User: The target is a molybdate transport system regulatory protein from Bacteroidota, possibly just one domain of it, and the binder is a nanobody.

Target sequence: MKKSTVKLKSKLWIEINGIKCFGPGPCTLLELIEETGSISQAAKKMNMSYKKAWEIVSRLNDVTGHQFVLSNTGGEHGGGSHISDKAKEMIRNYQHLQERLQGFLEREEGFIDI

Starting nanobody: QVQLVESGGGLVQAGDSLRLSCAASGRTSGFEAAGWFRQALGKEREFVAVIFSDDDFTYYTDSVKGRFTISRDNAKNTVYLQMNSLKPEDTAVYYCARFSEVAGSGSQIAAFVDYWGQGTQVTVSS

Backbone model:
């Protein structure tokens, strides 16, 4: 008899004062803003509207009291953006928690015996 | 290399309407948003309204919602602020703005402004 392969999957998000504000989408958006230097390019890469990207950042700022995305300065093409140190910290913490959670789930996969 | 010129300000009575215009010259592309701010005598400049290029969505400060409408005419490179039901509290110098990028809301938006206009006075008498 073939034995089934069991994989445990999870979704992790952060709520602050009962408001969902951080998860896979916001994390990827911030990483892409850091990589590209542009909110517009990051949103395009995710097939996300600019309005949605703006709403994600605005919610993070409002709920946490910190600015997650900052304006670049200088140059004739000085438009564009980068992420703040608070945003980098949140990304690191979220990804670290995801790794630990996935490790736990992998150790527990034998619990589901099918 | 971008010049913004506001027009349409003036003295009006409470309850009146007024339309501000902001024409851009020079570079007319590469902006994700355009907006309006205002500064009353002795106060800090405050956000009024923004319109985004991507899908024309708009965002307003609470005190003007339902009374003010931001719009644009891309053929004329012009942004408008239709101000209805004006109140004495709306008295201020109104500045238009252009943004290559914008994030955040409320007071956070000002940090993203790339170009400011010179301002147009709106005075609302009671």
């Amino acid at each position: 008899m073939k034995k089934s392969t069991v994989k445990l999957k999870s979704k992790l998000w952060i709520e602050i004062n009962g408001i969902k504000c951080f998860g896979p989408g916001p994390c990827t958006l911030l990483e892409l803003i850091e990589e590209t230097g542009s909110i517009s390019q990051a949103a395009k890469k995710m097939n996300m509207s600019y309005k949605k990207a703006w709403e994600i950042v605005s919610r993070l700022n409002d709920v946490t009291g910190h600015q997650f995305v900052l304006s670049n300065t200088g140059g004739e093409h000085g438009g564009g953006s980068h992420i703040s140190d608070k945003a980098k910290e949140m990304i690191r913490n979220y990804q670290h928690l995801q790794e630990r959670l996935q490790g736990f789930l992998e150790r527990e996969e034998g619990f589901i015996d099918i | 290399q971008v010049q913004l010129v506001e027009s349409g300000g003036g003295l009006v009575q409470a309850g009146d309407s007024l339309r501000l215009s902001c024409a851009a010259s020079g570079r007319t592309s590469g902006f994700e948003a355009a907006g309006w701010f205002r500064q009353a005598l002795g106060k800090e400049r405050e956000f009024v309204a923004v319109i985004f290029s991507d899908d024309d969505f708009t965002y307003y400060t609470d005190s003007v919602k339902g009374r003010f409408t931001i719009s644009r005419d891309n053929a004329k490179n012009t942004v408008y602020l239709q101000m209805n039901s004006l109140k004495p509290e709306d008295t201020a110098v109104y500045y238009c703005a252009r943004f290559s990028e914008v994030a955040g809301s409320g007071s956070q938006i000002a940090a993203f402004v790339d170009y400011w206009g010179q301002g147009t006075q709106v005075t609302v008498s009671s």

Where is the site?

Advisor: It spans helical residues of the target, including Ile39, Ser40 and a stretch from Tyr50 to Asp62, along with strand residues Val69 to Ser71 and Ser81 and nearby loops. Numbering runs sequentially along each chain, without an antibody scheme. All structures and outcomes here are model predictions, untested by experiment. Each round is compared with the working design, the best so far.

User: The first round is F112W, in CDR3. What happens?

Advisor: The binder's Phe112 rests against the target's Val69, Leu70 and Ser71. The replacement is predicted to be harmless but no help, and is not kept. Tryptophan also reaches target Ile39 and Ser81, while binder Ala103 loses touch with Val69, so gains and losses may cancel.

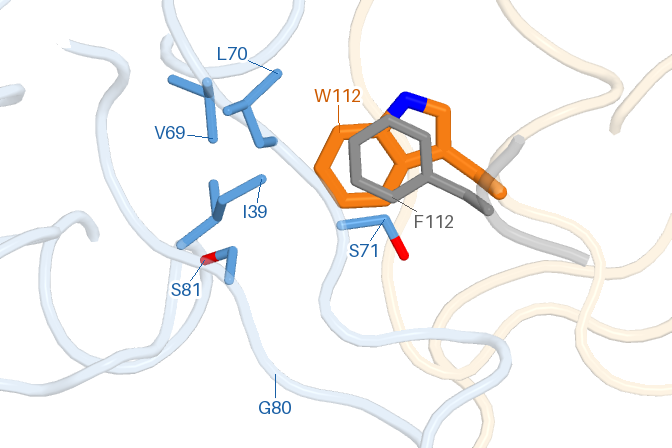
F112W beside target Ile39, Val69, Leu70, Ser71 and Ser81, with the old side chain gray, the new one orange and target residues blue. The close-ups each come from a single predicted structure, whose polar contacts are dashed; the discussion ignores those that don't recur across predictions.

User: What about F57S, in CDR2?

Advisor: Phe57 lies against the target's Lys51 and Trp54. The variant scores level with the working design, which stays. Serine only grazes Lys51, but binder Phe52 now meets that lysine and binder Glu32 hydrogen-bonds to target Ser40, perhaps compensating for the missing ring.

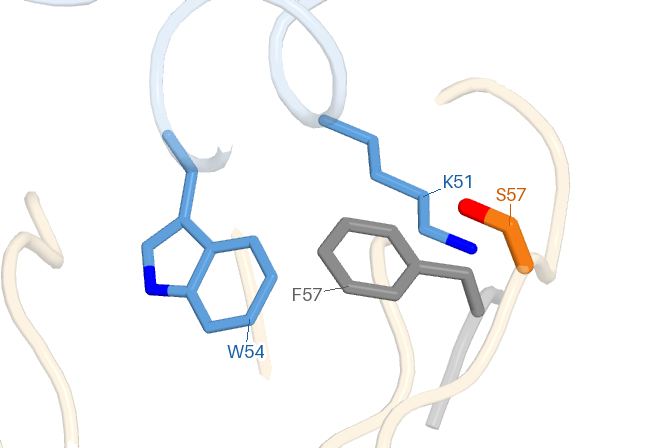
F57S with target Lys51 and Trp54.

User: And F52W, in the same loop?

Advisor: Phe52 sits against two target aromatics, Tyr50 and Trp54. Tryptophan is predicted to weaken binding, so phenylalanine stays. The model cannot place this variant reliably; possibly the larger ring fits poorly against that pair.

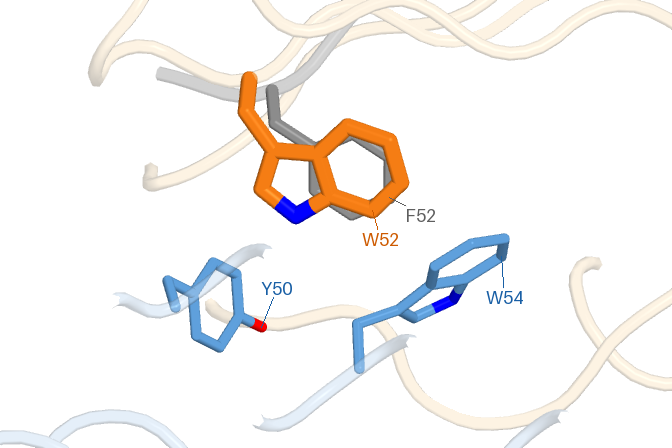
F52W with target Tyr50 and Trp54.

User: How does D54Y fare?

Advisor: The binder's Asp54, in CDR2, just brushes the target's Ser49 and Tyr50. The calculation disfavors the replacement, and it is dropped. No dependable arrangement emerges, and such light starting contacts do little to explain the loss.

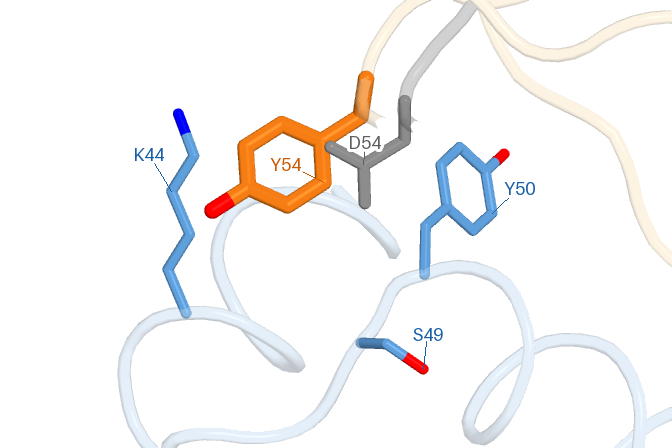
D54Y near target Lys44, Ser49 and Tyr50.

User: Suppose F52H and F112L are made together.

Advisor: Phe52 contacts the target's Tyr50 and Trp54, and Phe112 covers the strand from Val69 to Ser71. This variant is far less likely to bind, by the model, and is discarded. Its position on the target is uncertain. Both replacements reduce nonpolar surface, a plausible cost, but their effects cannot be separated.

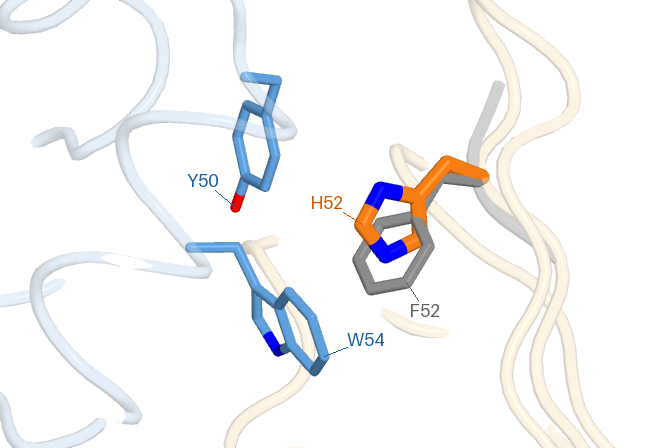
F52H with target Tyr50 and Trp54, the variant overlaid on the earlier design's pose.

User: What does E101I do?

Advisor: Glu101, in CDR3, hydrogen-bonds to the target's Ser38 and Ser81 and to the backbone of Ile39 and Ser40, while lying against Gly80. Isoleucine is predicted to be very harmful, so glutamate remains. There is no trustworthy complex to inspect, but a hydrocarbon side chain cannot accept those hydrogen bonds, which probably accounts for the loss.

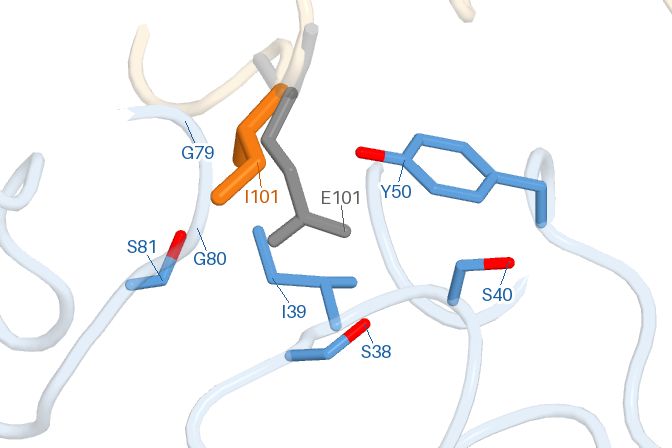
E101I among target Ser38, Ile39, Ser40 and Ser81, superimposed on the earlier design's pose.

User: And A103F, just along the loop?

Advisor: Ala103 sets its methyl group against the target's Val69. Phenylalanine scores below the working design and is not adopted. With the placement unresolved, crowding is only an inference: a spot that suits a methyl may have no room for a ring.

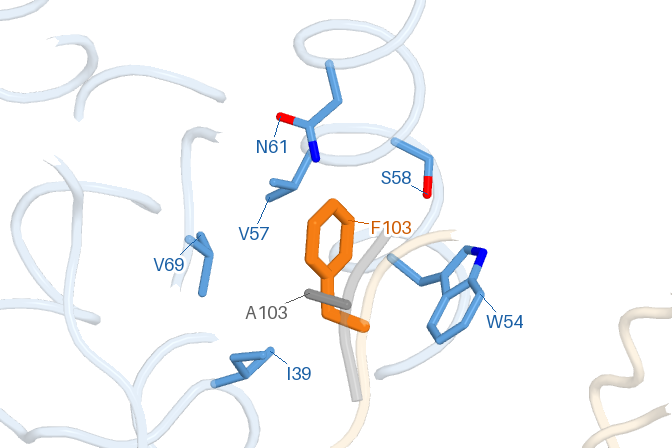
A103F with target Ile39, Trp54, Val57 and Val69.

User: What comes of F57Q?

Advisor: The working design still has Phe57 against the target's Lys51 and Trp54. Glutamine is predicted to weaken binding and is set aside. The model finds no convincing fit. Since serine is tolerated, losing the ring cannot be the whole reason; a longer polar side chain may be harder to accommodate.

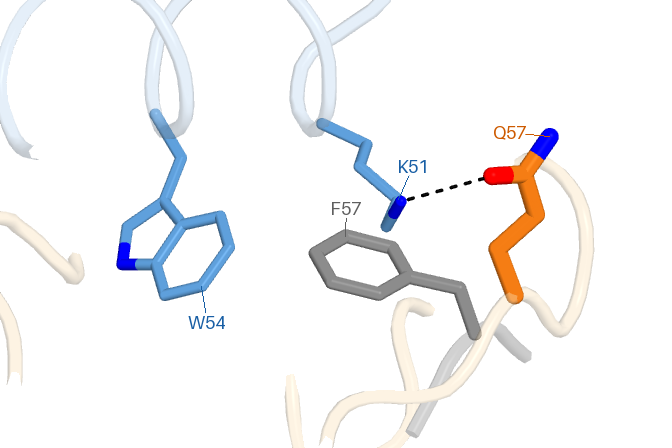
F57Q with target Lys51 and Trp54.

User: How about F52Y with F57M?

Advisor: These binder phenylalanines share the target's Trp54, with Phe52 also touching Tyr50 and Phe57 touching Lys51. The pair is strongly disfavored by the calculation, and neither is kept. No reliable structure shows which matters more, though every variant so far that alters Phe52 loses ground.

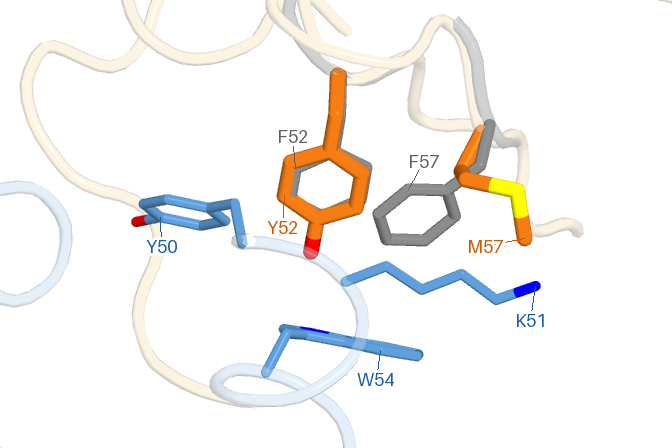
F52Y and F57M with target Tyr50, Lys51 and Trp54, the variant laid over the earlier design's pose.

User: This round combines E101D and D114E. What is the result?

Advisor: Glu101 bonds to the target's Ser38, Ser81 and nearby backbone, whereas Asp114, also in CDR3, has no lasting target contact. Predicted binding is about the same, so the working design stands. Asp101 keeps hydrogen bonds to Ser81 and the Ile39 backbone and adds one to Tyr50, while binder Glu32 picks up target Ser40. Glu114 stays out of contact. Set beside isoleucine, this suggests that the carboxylate at 101 matters more than its exact reach.

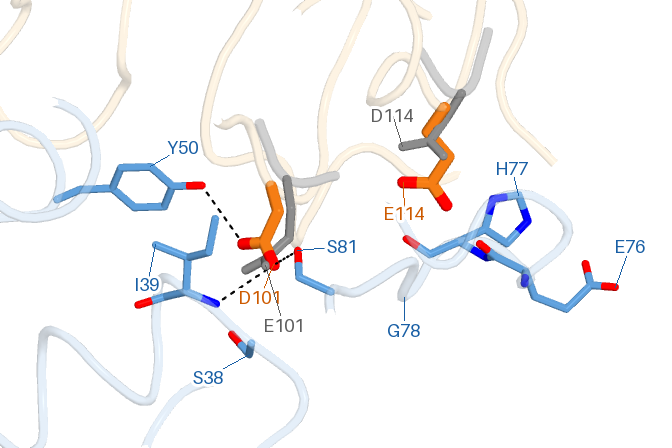
E101D and D114E, with target Ser38, Ile39, Tyr50 and Ser81 among the residues drawn.

User: What about Y59N, in CDR2?

Advisor: Tyr59 leans on the target's Trp54. With asparagine the nanobody is less likely to bind, by the model, so tyrosine stays. The resulting complex is uncertain, but a small amide would presumably cover less of the tryptophan than a ring does.

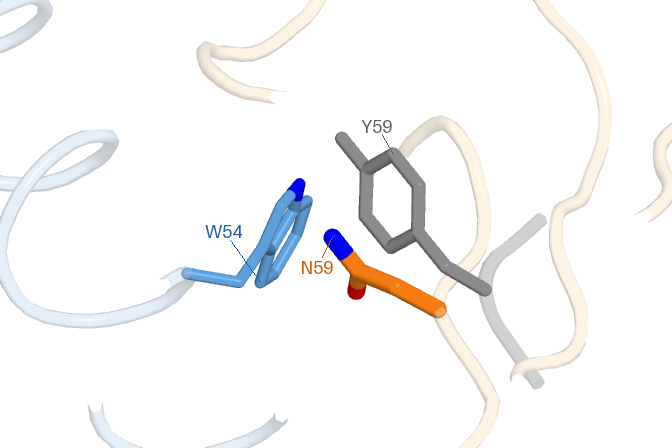
Y59N with target Trp54.

User: And Q108R, in CDR3?

Advisor: Gln108 lies against the target's Asn61 and hydrogen-bonds to it. The replacement is predicted to be harmful and is left behind. The model settles on no clear arrangement. Arginine is longer and its side chain cannot accept a hydrogen bond, so it may be a poor partner for Asn61.

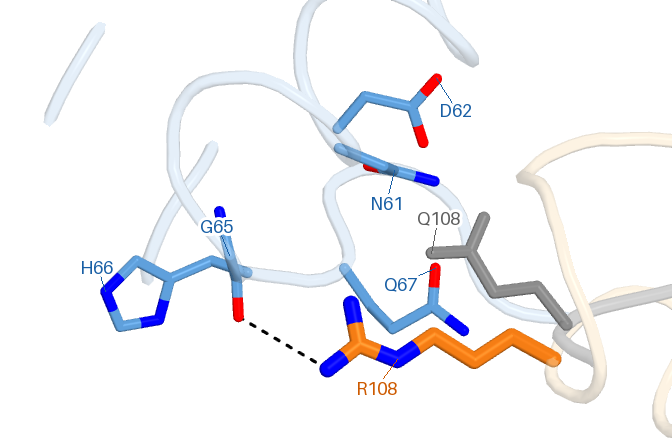
Q108R near target Asn61, Asp62 and Gln67.

User: How does S105L turn out?

Advisor: Ser105, in CDR3, only skims the target's Ser58 and Asp62. Leucine scores below the working design, so serine remains. Its contacts cannot be read reliably, but a greasy side chain may be ill suited to a hydroxyl and a carboxylate as neighbors.

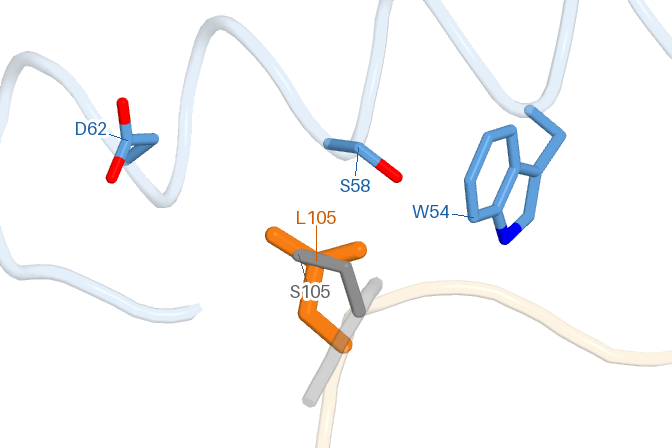
S105L with target Trp54, Ser58 and Asp62.

User: And S105R, at the same position?

Advisor: The starting point is again Ser105, lightly touching the target's Ser58 and Asp62. Arginine is predicted to strengthen binding greatly, and this variant becomes the working design. Arg105 forms a salt bridge with Asp62 and lies along Trp54 and Ser58, although binder Gly104 loses its backbone hydrogen bond to Ser58. Given the leucine result, the gain probably comes from a positive charge that reaches Asp62, more than from bulk alone.

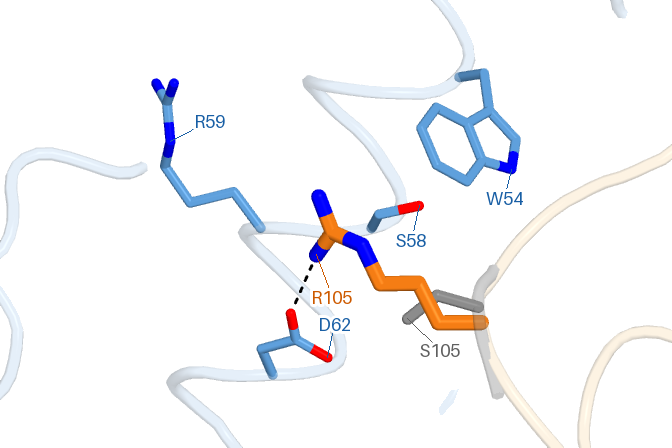
S105R with target Trp54, Ser58, Arg59 and Asp62.

User: What happens with D55Y and G104Y together?

Advisor: Asp55, in CDR2, makes no consistent target contact, while the backbone of Gly104 hydrogen-bonds to the target's Trp54. The variant scores far below the working design and is dropped. It has no dependable placement. A ring in place of glycine could distort CDR3 where it approaches the helix, but neither replacement is tried alone.

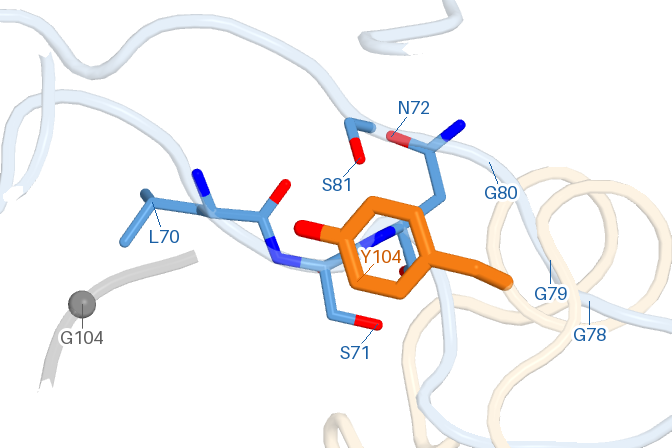
G104Y near target Leu70, Ser71, Gly80 and Ser81, with the variant set onto the earlier design's pose.

User: And F57S combined with Q108E?

Advisor: Phe57 contacts the target's Lys51 and Trp54, and Gln108 now touches Gln67 as well as bonding to Asn61. The calculation favors the pair, and both are carried forward. Ser57 and binder Phe52 both contact Lys51, and binder Glu32 gains a hydrogen bond to target Ser40. Glu108 retains the Asn61 bond and the Gln67 contact, despite sitting near the like-charged Asp62. F57S alone is neutral in the earlier background, which hints at a role for Glu108, but that replacement is never isolated.

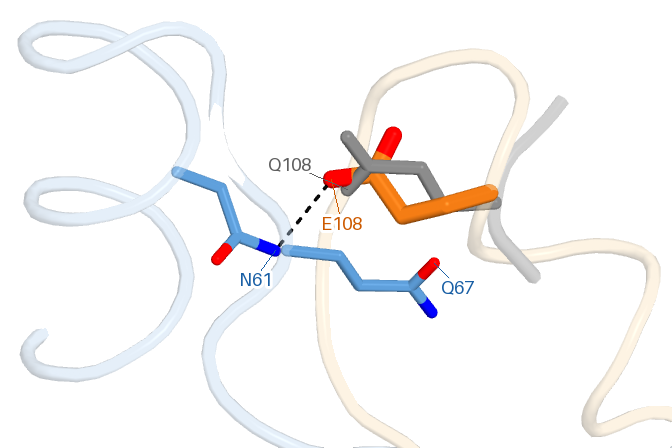
Q108E with target Asn61 and Gln67.

User: What about E32N, in CDR1?

Advisor: In the working design, Glu32 hydrogen-bonds to the target's Ser40 and rests against Tyr50. Asparagine is predicted to be helpful and joins the working design. It keeps the Tyr50 contact but gives up Ser40, so the contacts do not explain the gain. One possibility is that removing a negative charge helps in a region that already holds binder Glu101.

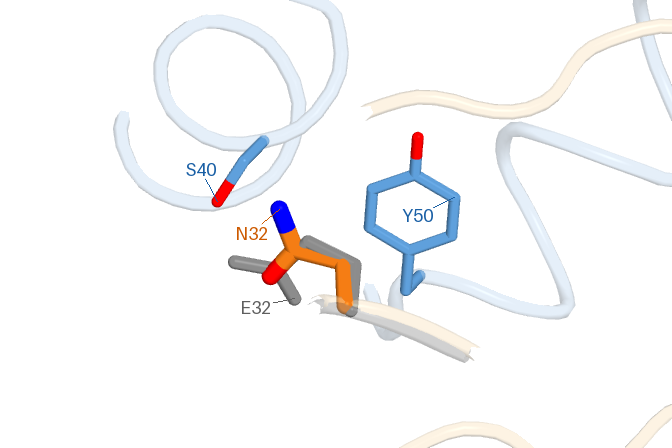
E32N with target Ser40 and Tyr50.

User: How do S29D and I109M do together?

Advisor: Ser29, in CDR1, has no persistent target contact, and Ile109, in CDR3, just grazes the target's Trp54. The pair is predicted to weaken binding and is not kept. Neither new residue holds a contact, while binder Val102 loses touch with Trp54 and Glu108 loses its bond to Asn61. That suggests an indirect shift in CDR3, which either replacement might cause.

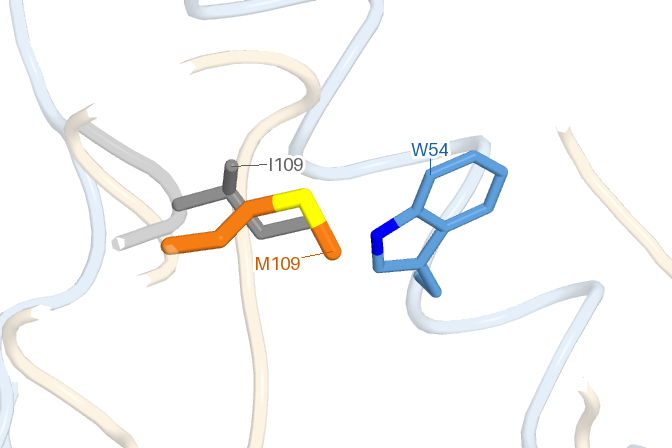
I109M with target Trp54.

User: Which design comes out best overall?

Advisor: The one carrying E32N, F57S, S105R and Q108E. It is far more likely to bind than the starting nanobody, by the model, and its interface is predicted with confidence.

Final sequence: QVQLVESGGGLVQAGDSLRLSCAASGRTSGFNAAGWFRQALGKEREFVAVIFSDDDSTYYTDSVKGRFTISRDNAKNTVYLQMNSLKPEDTAVYYCARFSEVAGRGSEIAAFVDYWGQGTQVTVSS

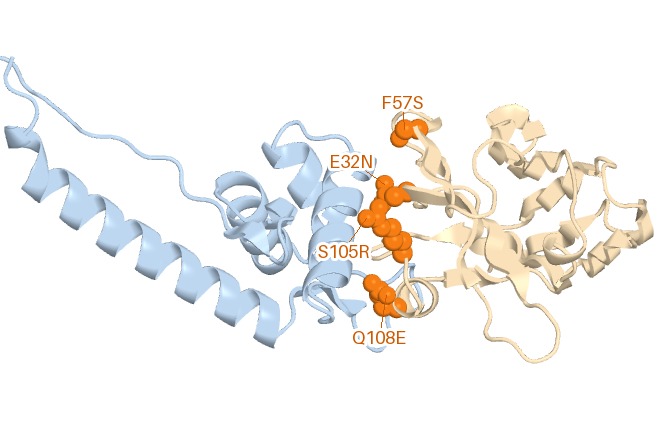
The whole final complex, with the target pale blue, the binder pale orange and side chains that differ from the start as orange spheres.

User: What does this target want from a binder?

Advisor: The predictions favor nonpolar cover for the target's Tyr50 and Trp54, supplied by binder Phe52, Tyr59 and Val102, and an aromatic at 112, phenylalanine or tryptophan, over the Val69 to Ser71 strand. They favor a carboxylate at binder position 101, facing Ser81 and the backbone around Ile39. The largest predicted gain comes from a long, positive side chain at 105 that reaches the target's Asp62.

Around that core, the calculations prefer neutral asparagine to glutamate at 32, accept serine at 57, and accept glutamine or glutamate at 108 as a partner for target Asn61. Small residues at 103 and 104 appear safest, though the evidence for Gly104 comes from a paired replacement.

They disfavor greasy side chains at the polar positions 101 and 105, bulky rings at 52 beyond phenylalanine and at 54 or 103, glutamine at 57, asparagine at 59 and arginine at 108. Overall, the predictions favor matching each side chain to its target neighbors over simply adding bulk.